Scientist: How does an antibody grip a mostly helical surface crowded with charges of both signs, with an aromatic ring among them? The target is a periplasmic divalent cation tolerance protein from Lentisphaera.

Target sequence: MLLVYTPCSSKEEAKFIASSLLKEGLIACANIIPNINSLYVWEGIVKDEEEFLLFAKCKEENKQGVEDRITELHSYECPCILQFSPTKTNTPFEAWLNNQ

Starting Fv: VH: DVQLQESGPSLVKPSQTLSLTCSVTGDSILVKSASWIRKFPGNRLEYMGYVTSSGYTSYNPSLKSRISITRDTSKNQYYLDLNSVTTEDTATYYCANVNLKYWGQGTLVTVSA VL: DIVLTQSPATLSVTPGNSVSLSCRASQSVDGVLHWYQQKSHESPRLLIKFASESMSGIPSRFSGSGSGTDFTLSINSVETEDFGMYFCQQAYEDPYTFGGGTKLEIK

Modelled complex:
């Protein structure tokens, strides 16, 4: 399984992306972490912007489909989309995820 | 930097199948899924359905299995087939990306004997 | 299906004045409601997504508000290029649906 990480501009966007991925069968479940601070340098100035983090869980076979759909649905022209492989997933959860 | 364009017949006879093509040109990475929307006389809009890059489809139940939306990834084209048309299917047909940010110019299809 | 009711059907306004367009949903759509403008002989243009998020390049005189079932598109100091049709659309539940539209016209 893979964990998918993508910051969104709003809670509504994060929920829309997650809901779309769920109904299309691309992810098994997702969490949304509200009110994150996104800090970066732009034109010499440290910016601090509020974002909403979408954390999704998918089968490895879906990794490209998830990236493509997030890119398409996302309001950002260059969204951050990271994928992580956990070192271990507990057996009952992995079984449930594989049946989704 | 992306353009969608509808093509197909402007006149279709009742009971026939309406078949339209949506061609995507320019930066086609911006459009990997497509929606079909139609505007009836009198300015009513109907969301017909969509197809995604993974092949998932969603159709408006009001179209009662008359609708098929497909894609050809090698041609950057999306297709609408609407079976058994009646005069009530006369509308301007649009293709768009799934977010409805990029739209084609629309094509008027008249269903008439 | 979620029915979106837009009111008024037609809104006549003198340029420079401000207006509000209403969209009411038959059930909650949370904030997954979008606003489009369609001028004569043009394709719809997405103005506002998720009730209140303006698209890039949309004049600041356009703003959206609301949640649940009641949504408003506000246009401060209407300009002559703003005349045309305005539609709301929900993307909360399949099938996605549009409102019947409000025609904004010169008084």
């Amino acid at each position: 399984m893979l964990l998918v990480y993508t910051p969104c501009s709003s809670k509504e966007e994060a929920k829309f992306i997650a809901s779309s991925l769920l109904k299309e069968g691309l992810i098994a479940c997702a969490n949304i972490i509200p009110n994150i601070n996104s800090l970066y340098v732009w034109e010499g100035i440290v910016k601090d912007e509020e974002e909403f983090l979408l954390f999704a869980k998918c089968k490895e076979e879906n990794k490209q489909g998830v990236e493509d759909r997030i890119t398409e649905l996302h309001s950002y022209e260059c969204p951050c989309i990271l994928q992580f492989s956990p070192t271990k997933t507990n057996t009952p959860f992995e079984a449930w995820l594989n049946n989704q | 930097d992306v353009q969608l364009q509808e093509s197909g017949p402007s006149l279709v006879k009742p009971s026939q199948t309406l078949s339209l093509t949506c061609s995507v040109t320019g930066d086609s990475i911006l459009v990997k899924s497509a929606s079909w929307i139609r505007k009836f006389p009198g300015n009513r809009l109907e969301y017909m359905g969509y197809v995604t890059s993974s092949g998932y489809t969603s159709y408006n139940p009001s179209l009662k299995s008359r609708i098929s939306i497909t894609r050809d990834t090698s041609k950057n084209q999306y297709y609408l087939d609407l079976n058994s048309v009646t005069t009530e299917d006369t509308a301007t047909y649009y293709c768009a990306n799934v977010n409805l940010k990029y739209w084609g110019q629309g094509t008027l299809v008249t269903v008439s004997a | 299906d979620i029915v979106l009711t837009q009111s008024p059907a037609t809104l006549s306004v003198t340029p420079g004045n401000s207006v509000s367009l209403s969209c009411r949903a038959s059930q909650s759509v949370d904030g997954v409601l979008h606003w489009y403008q369609q001028k004569s002989h043009e394709s719809p243009r997405l103005l506002i997504k998720f009730a209140s998020e303006s698209m890039s390049g949309i004049p600041s005189r356009f703003s959206g508000s609301g949640s649940g079932t009641d949504f408003t598109l506000s246009i401060n100091s209407v300009e002559t290029e703003d005349f045309g049709m305005y539609f709301c659309q929900q993307a909360y539940e399949d099938p996605y649906t549009f409102g019947g539209g409000t025609k904004l016209e010169i008084k």

Colleague: It has to complement that mixture, since burying an unpartnered charge is costly. All structures and binding outcomes here are computed predictions, not measurements. Numbering runs sequentially along each chain, without an antibody numbering scheme.

Scientist: What does VH S33L/Y50R do?

Colleague: It ranks far worse than the parent, the best design so far. In the parent, CDR-H1 Ser33 hydrogen-bonds to target Arg69 and Glu72, and CDR-H2 Tyr50 to target Lys23. Leucine has no hydroxyl, and arginine may repel the lysine, but the variant has no reliable placement to show which matters.

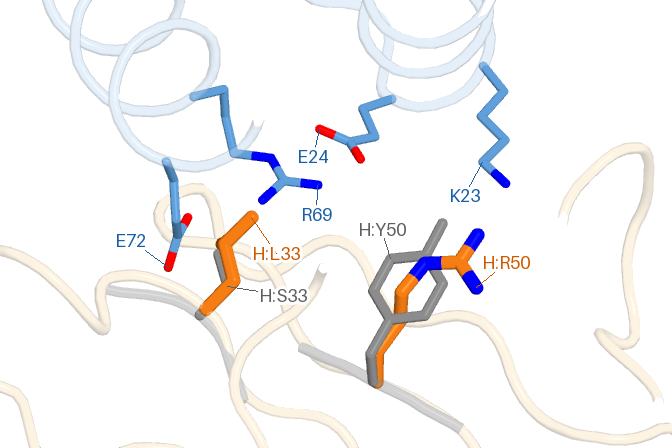
VH S33L/Y50R overlaid on the parent's pose near target Lys23, Glu24, Arg69 and Glu72, with old side chains gray, new ones orange and target residues blue. These views use one predicted model apiece and draw its polar contacts as dashes; a bond that most other predictions lack is treated as absent in the text.

Scientist: And VH Y50W/Y56R with VL E53H/D94Y?

Colleague: Predicted binding is far weaker, and the pose is uncertain. VH Tyr50, VH Tyr56 and VL Asp94 all meet target Lys23 in the parent, so disturbing them together plausibly dismantles its surroundings. No single mutation can be blamed.

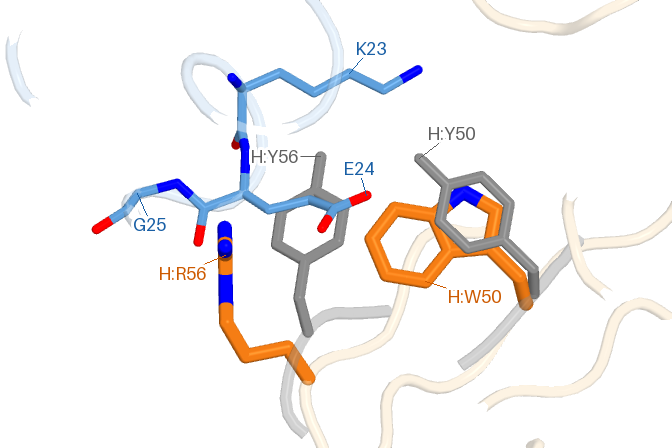
VH Y50W/Y56R overlaid on the parent's pose near target Lys23 and Glu24.

Scientist: What about VH S53K/S54A/Y56W with VL F50W?

Colleague: That ranks worse. The serines only graze the target, whereas VH Tyr56 rests against target Lys23 and Glu24, and VL Phe50 in CDR-L2 against target Glu12, Glu13 and Phe16. Tryptophans may be too bulky there, though no dependable pose confirms it.

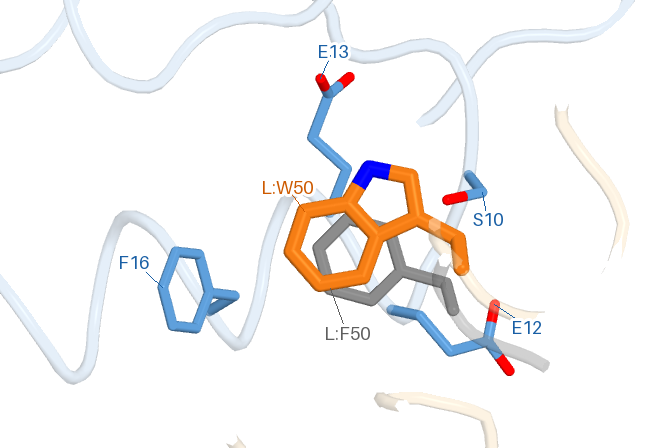
VL F50W beside target Glu12, Glu13 and Phe16.

Scientist: VH Y56I alone, in CDR-H2?

Colleague: It is predicted to be severely damaging, and the complex no longer settles convincingly. A flat ring can lie along the methylenes of target Lys23 and Glu24, which short, branched isoleucine probably cannot.

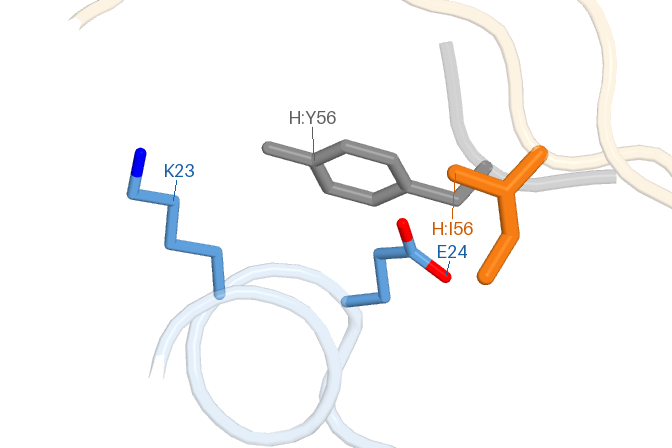
VH Y56I beside target Lys23 and Glu24.

Scientist: How does VL D94L fare, in CDR-L3?

Colleague: Computed binding goes down sharply, with no trustworthy pose. Leucine cannot keep the aspartate's salt bridge to target Lys23, suggesting that this lysine needs a polar partner.

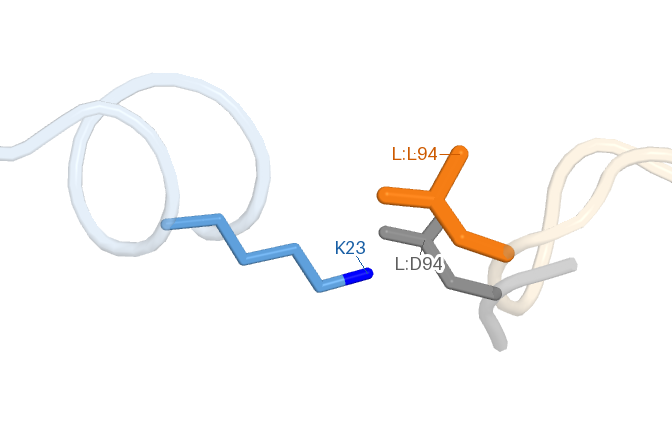
VL D94L beside target Lys23.

Scientist: Suppose we combine VH Y50F and VL F50D?

Colleague: Predicted binding is weaker. VH loses the hydroxyl that bonds to target Lys23, while VL trades a packing ring for a negative charge where target Glu12 and Glu13 lie. Either could hurt, and the placement is too uncertain to say more.

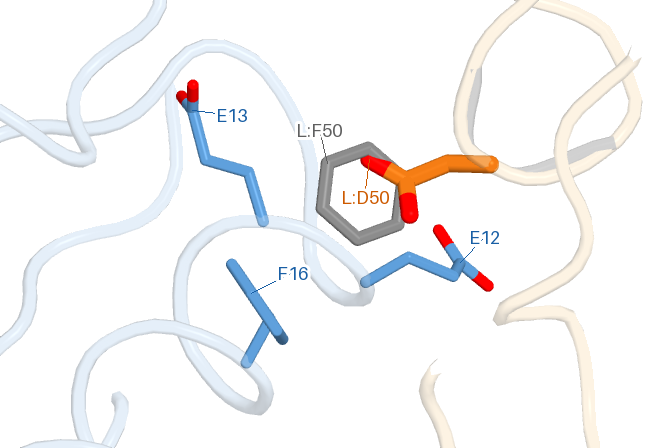
VL F50D overlaid on the parent's pose near target Glu12, Glu13 and Phe16.

Scientist: What happens with VL E53S, in CDR-L2?

Colleague: It is predicted to be tolerated, ranking about level, and the parent stays. The glutamate hydrogen-bonds to target loop residues Ser9 and Ser10, while serine makes no lasting contact. Those bonds seem to bring little net benefit.

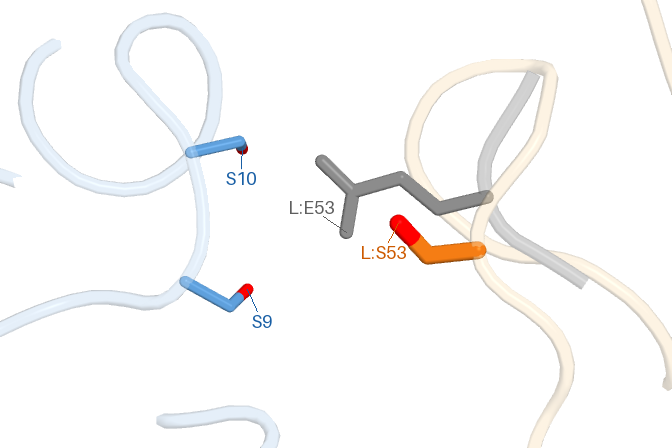
VL E53S beside target Ser9 and Ser10.

Scientist: And VH Y56F?

Colleague: Computed binding is essentially unchanged, so the parent keeps tyrosine. Phenylalanine lies against target Lys23 and Glu24 just as tyrosine does. Given the isoleucine result, the ring appears to matter and the hydroxyl does not.

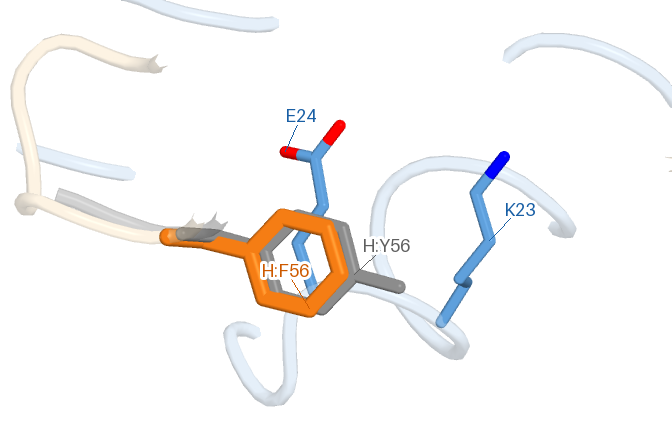
VH Y56F beside target Lys23 and Glu24.

Scientist: What does VL V32I do, in CDR-L1?

Colleague: It ranks better and becomes the parent. Valine only brushes target Phe16, but isoleucine packs against it. The extra carbon probably closes a small hydrophobic gap.

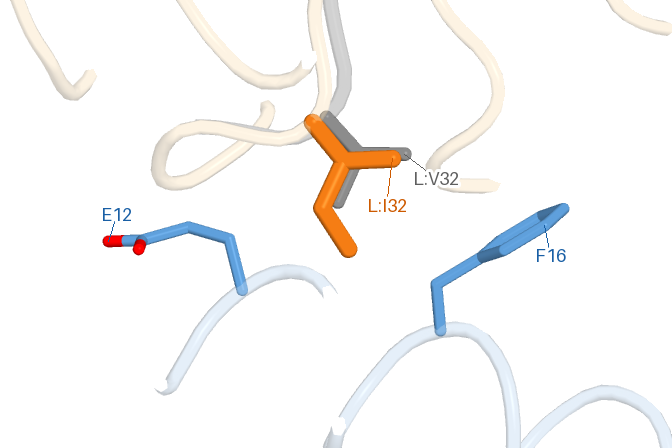
VL V32I beside target Glu12 and Phe16.

Scientist: How about VH V31T with VL E53Q?

Colleague: Predicted binding is stronger, and both carry forward. In the parent, VL Glu53 bonds to target Ser10 but sits near the like-charged target Glu12. Neutral glutamine bonds to target Ser9, presumably without that repulsion. In CDR-H1, Val31 skims target Glu72, whereas threonine packs against target Asp68. VH Tyr50 also gains a hydrogen bond to target Glu24, while VH Lys32 loses its salt bridge to target Asp68. The credit cannot be divided.

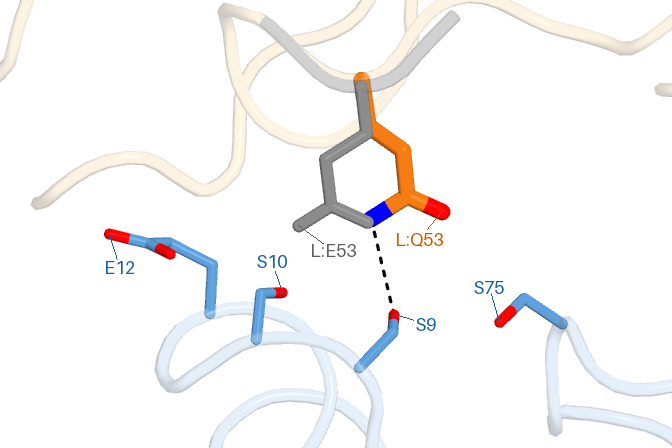
VL E53Q beside target Ser9, Ser10 and Glu12.

Scientist: And VH Y56E?

Colleague: Computed binding goes down steeply. The ring's packing on target Lys23 and Glu24 gives way to a glancing contact with Glu24, which probably repels the new glutamate. Hydrogen bonds from VH Tyr50 to target Glu24 and VL Tyr96 to target Lys23 also vanish.

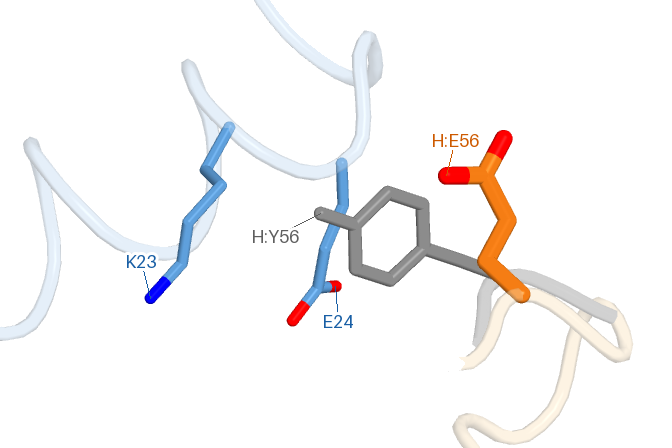
VH Y56E beside target Lys23 and Glu24.

Scientist: What about VH K32E with VL D94S?

Colleague: The pair is predicted to be damaging. VL Ser94 hydrogen-bonds to target Lys23, but the salt bridge is gone. VH position 32 only grazes target Glu72 with either charge. VH Thr31 leaves target Asp68, while VH Ile29 gains packing on target Thr71. The lost bridge fits the leucine result, though the charge reversal may contribute.

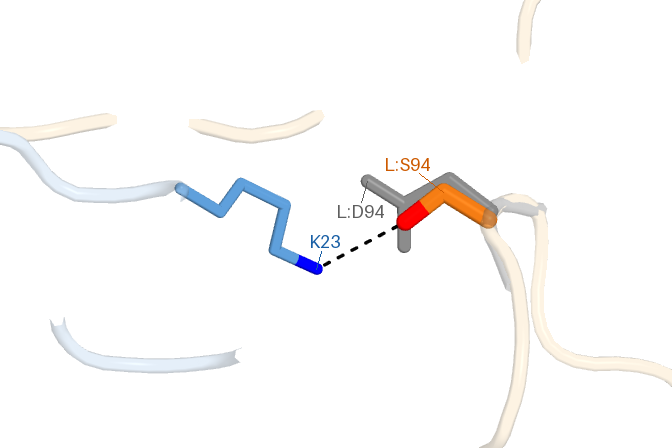
VL D94S beside target Lys23.

Scientist: How does VH Y56F/V98S with VL D30E/E93G compare?

Colleague: It is predicted to be advantageous, and the whole set enters the parent. In CDR-H3, Ser98 keeps valine's packing on target Glu72 and adds a hydrogen bond to target Arg69. VH Phe56 packs as before, VL Glu30 preserves the salt bridge to target Lys15, and VL position 93 has no stable contact either way.

VH Tyr50 now packs against target Lys23 and Glu24, and VH Ser58 bonds to that lysine. Hydrogen bonds are lost from VH Asn99 to the target Glu72 backbone, VL Gln53 to target Ser9, and VL Tyr96 to target Lys23. Ser98 is a plausible contributor, but no variant isolates it.

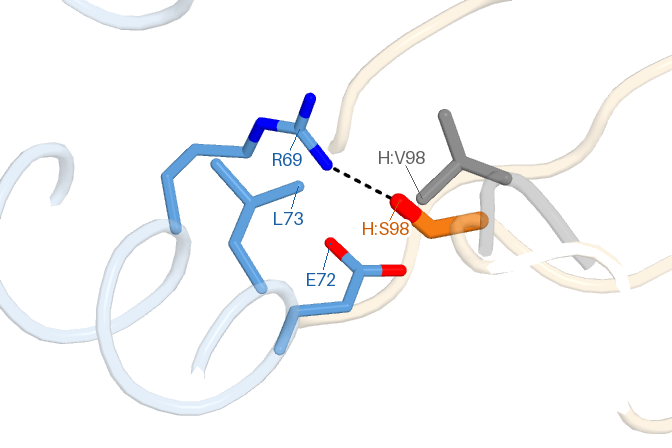
VH V98S beside target Arg69, Glu72 and Leu73.

Scientist: What does VH Y50W do by itself?

Colleague: It ranks far worse. Tyrosine packs against target Lys23 and Glu24 and hydrogen-bonds to the latter, but tryptophan makes only faint contact with target Glu24 and Arg69. VH Ser98 also switches its bond from target Arg69 to Glu72. The larger ring apparently fits poorly.

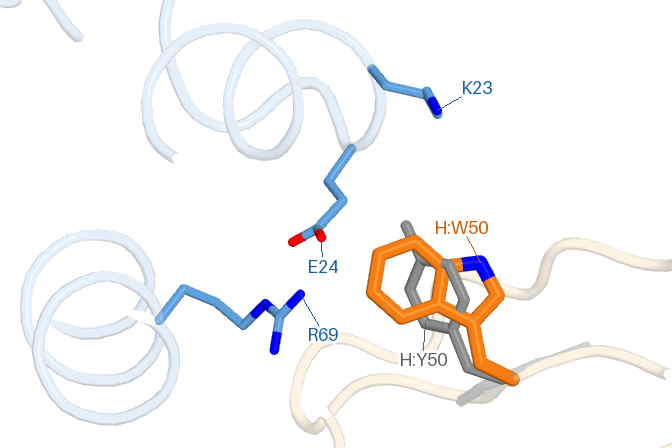
VH Y50W beside target Lys23, Glu24 and Arg69.

Scientist: And VH S53P, in CDR-H2?

Colleague: Predicted binding holds about steady, so serine stays. It lightly touches target Asp68, and proline just as lightly touches target Arg69 and Glu72. The position looks peripheral.

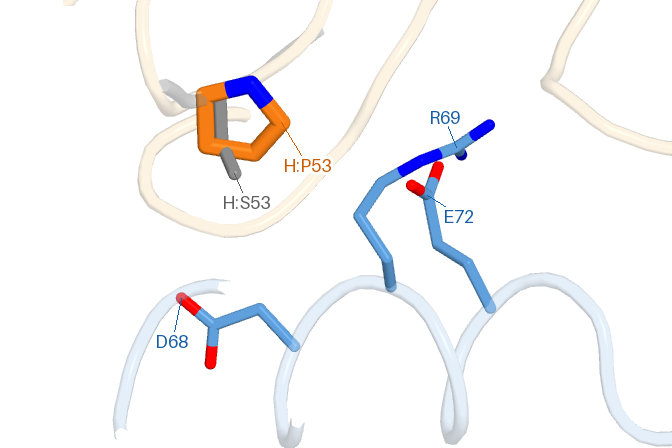
VH S53P beside target Asp68, Arg69 and Glu72.

Scientist: Which design is best overall?

Colleague: The one carrying VH V31T/Y56F/V98S and VL D30E/V32I/E53Q/E93G. It ranks far better than the start, with a confidently predicted interface.

Final Fv: VH: DVQLQESGPSLVKPSQTLSLTCSVTGDSILTKSASWIRKFPGNRLEYMGYVTSSGFTSYNPSLKSRISITRDTSKNQYYLDLNSVTTEDTATYYCANSNLKYWGQGTLVTVSA VL: DIVLTQSPATLSVTPGNSVSLSCRASQSVEGILHWYQQKSHESPRLLIKFASQSMSGIPSRFSGSGSGTDFTLSINSVETEDFGMYFCQQAYGDPYTFGGGTKLEIK

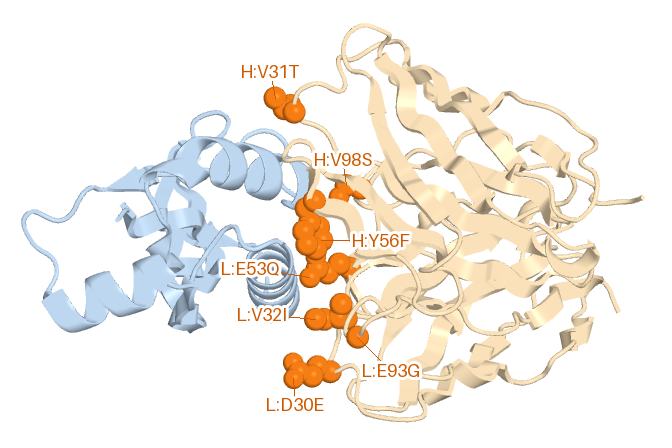
The final complex, with the target pale blue, the binder pale orange and side chains that differ from the start as orange spheres.

Scientist: So what does this target want from a binder?

Colleague: Around target Lys23 and Glu24, the predictions favor tyrosine at VH 50, tyrosine or phenylalanine at VH 56, and aspartate at VL 94. At target Phe16 they favor hydrophobic packing, with isoleucine at VL 32 alongside VL Phe50.

Less directly, they support small hydroxyl side chains at VH 33 and 98 for target Arg69 and Glu72, an acid at VL 30 for target Lys15, and neutral glutamine at VL 53 near target Glu12. They argue against tryptophan at VH 50, losing the ring at VH 56, and removing the charge at VL 94.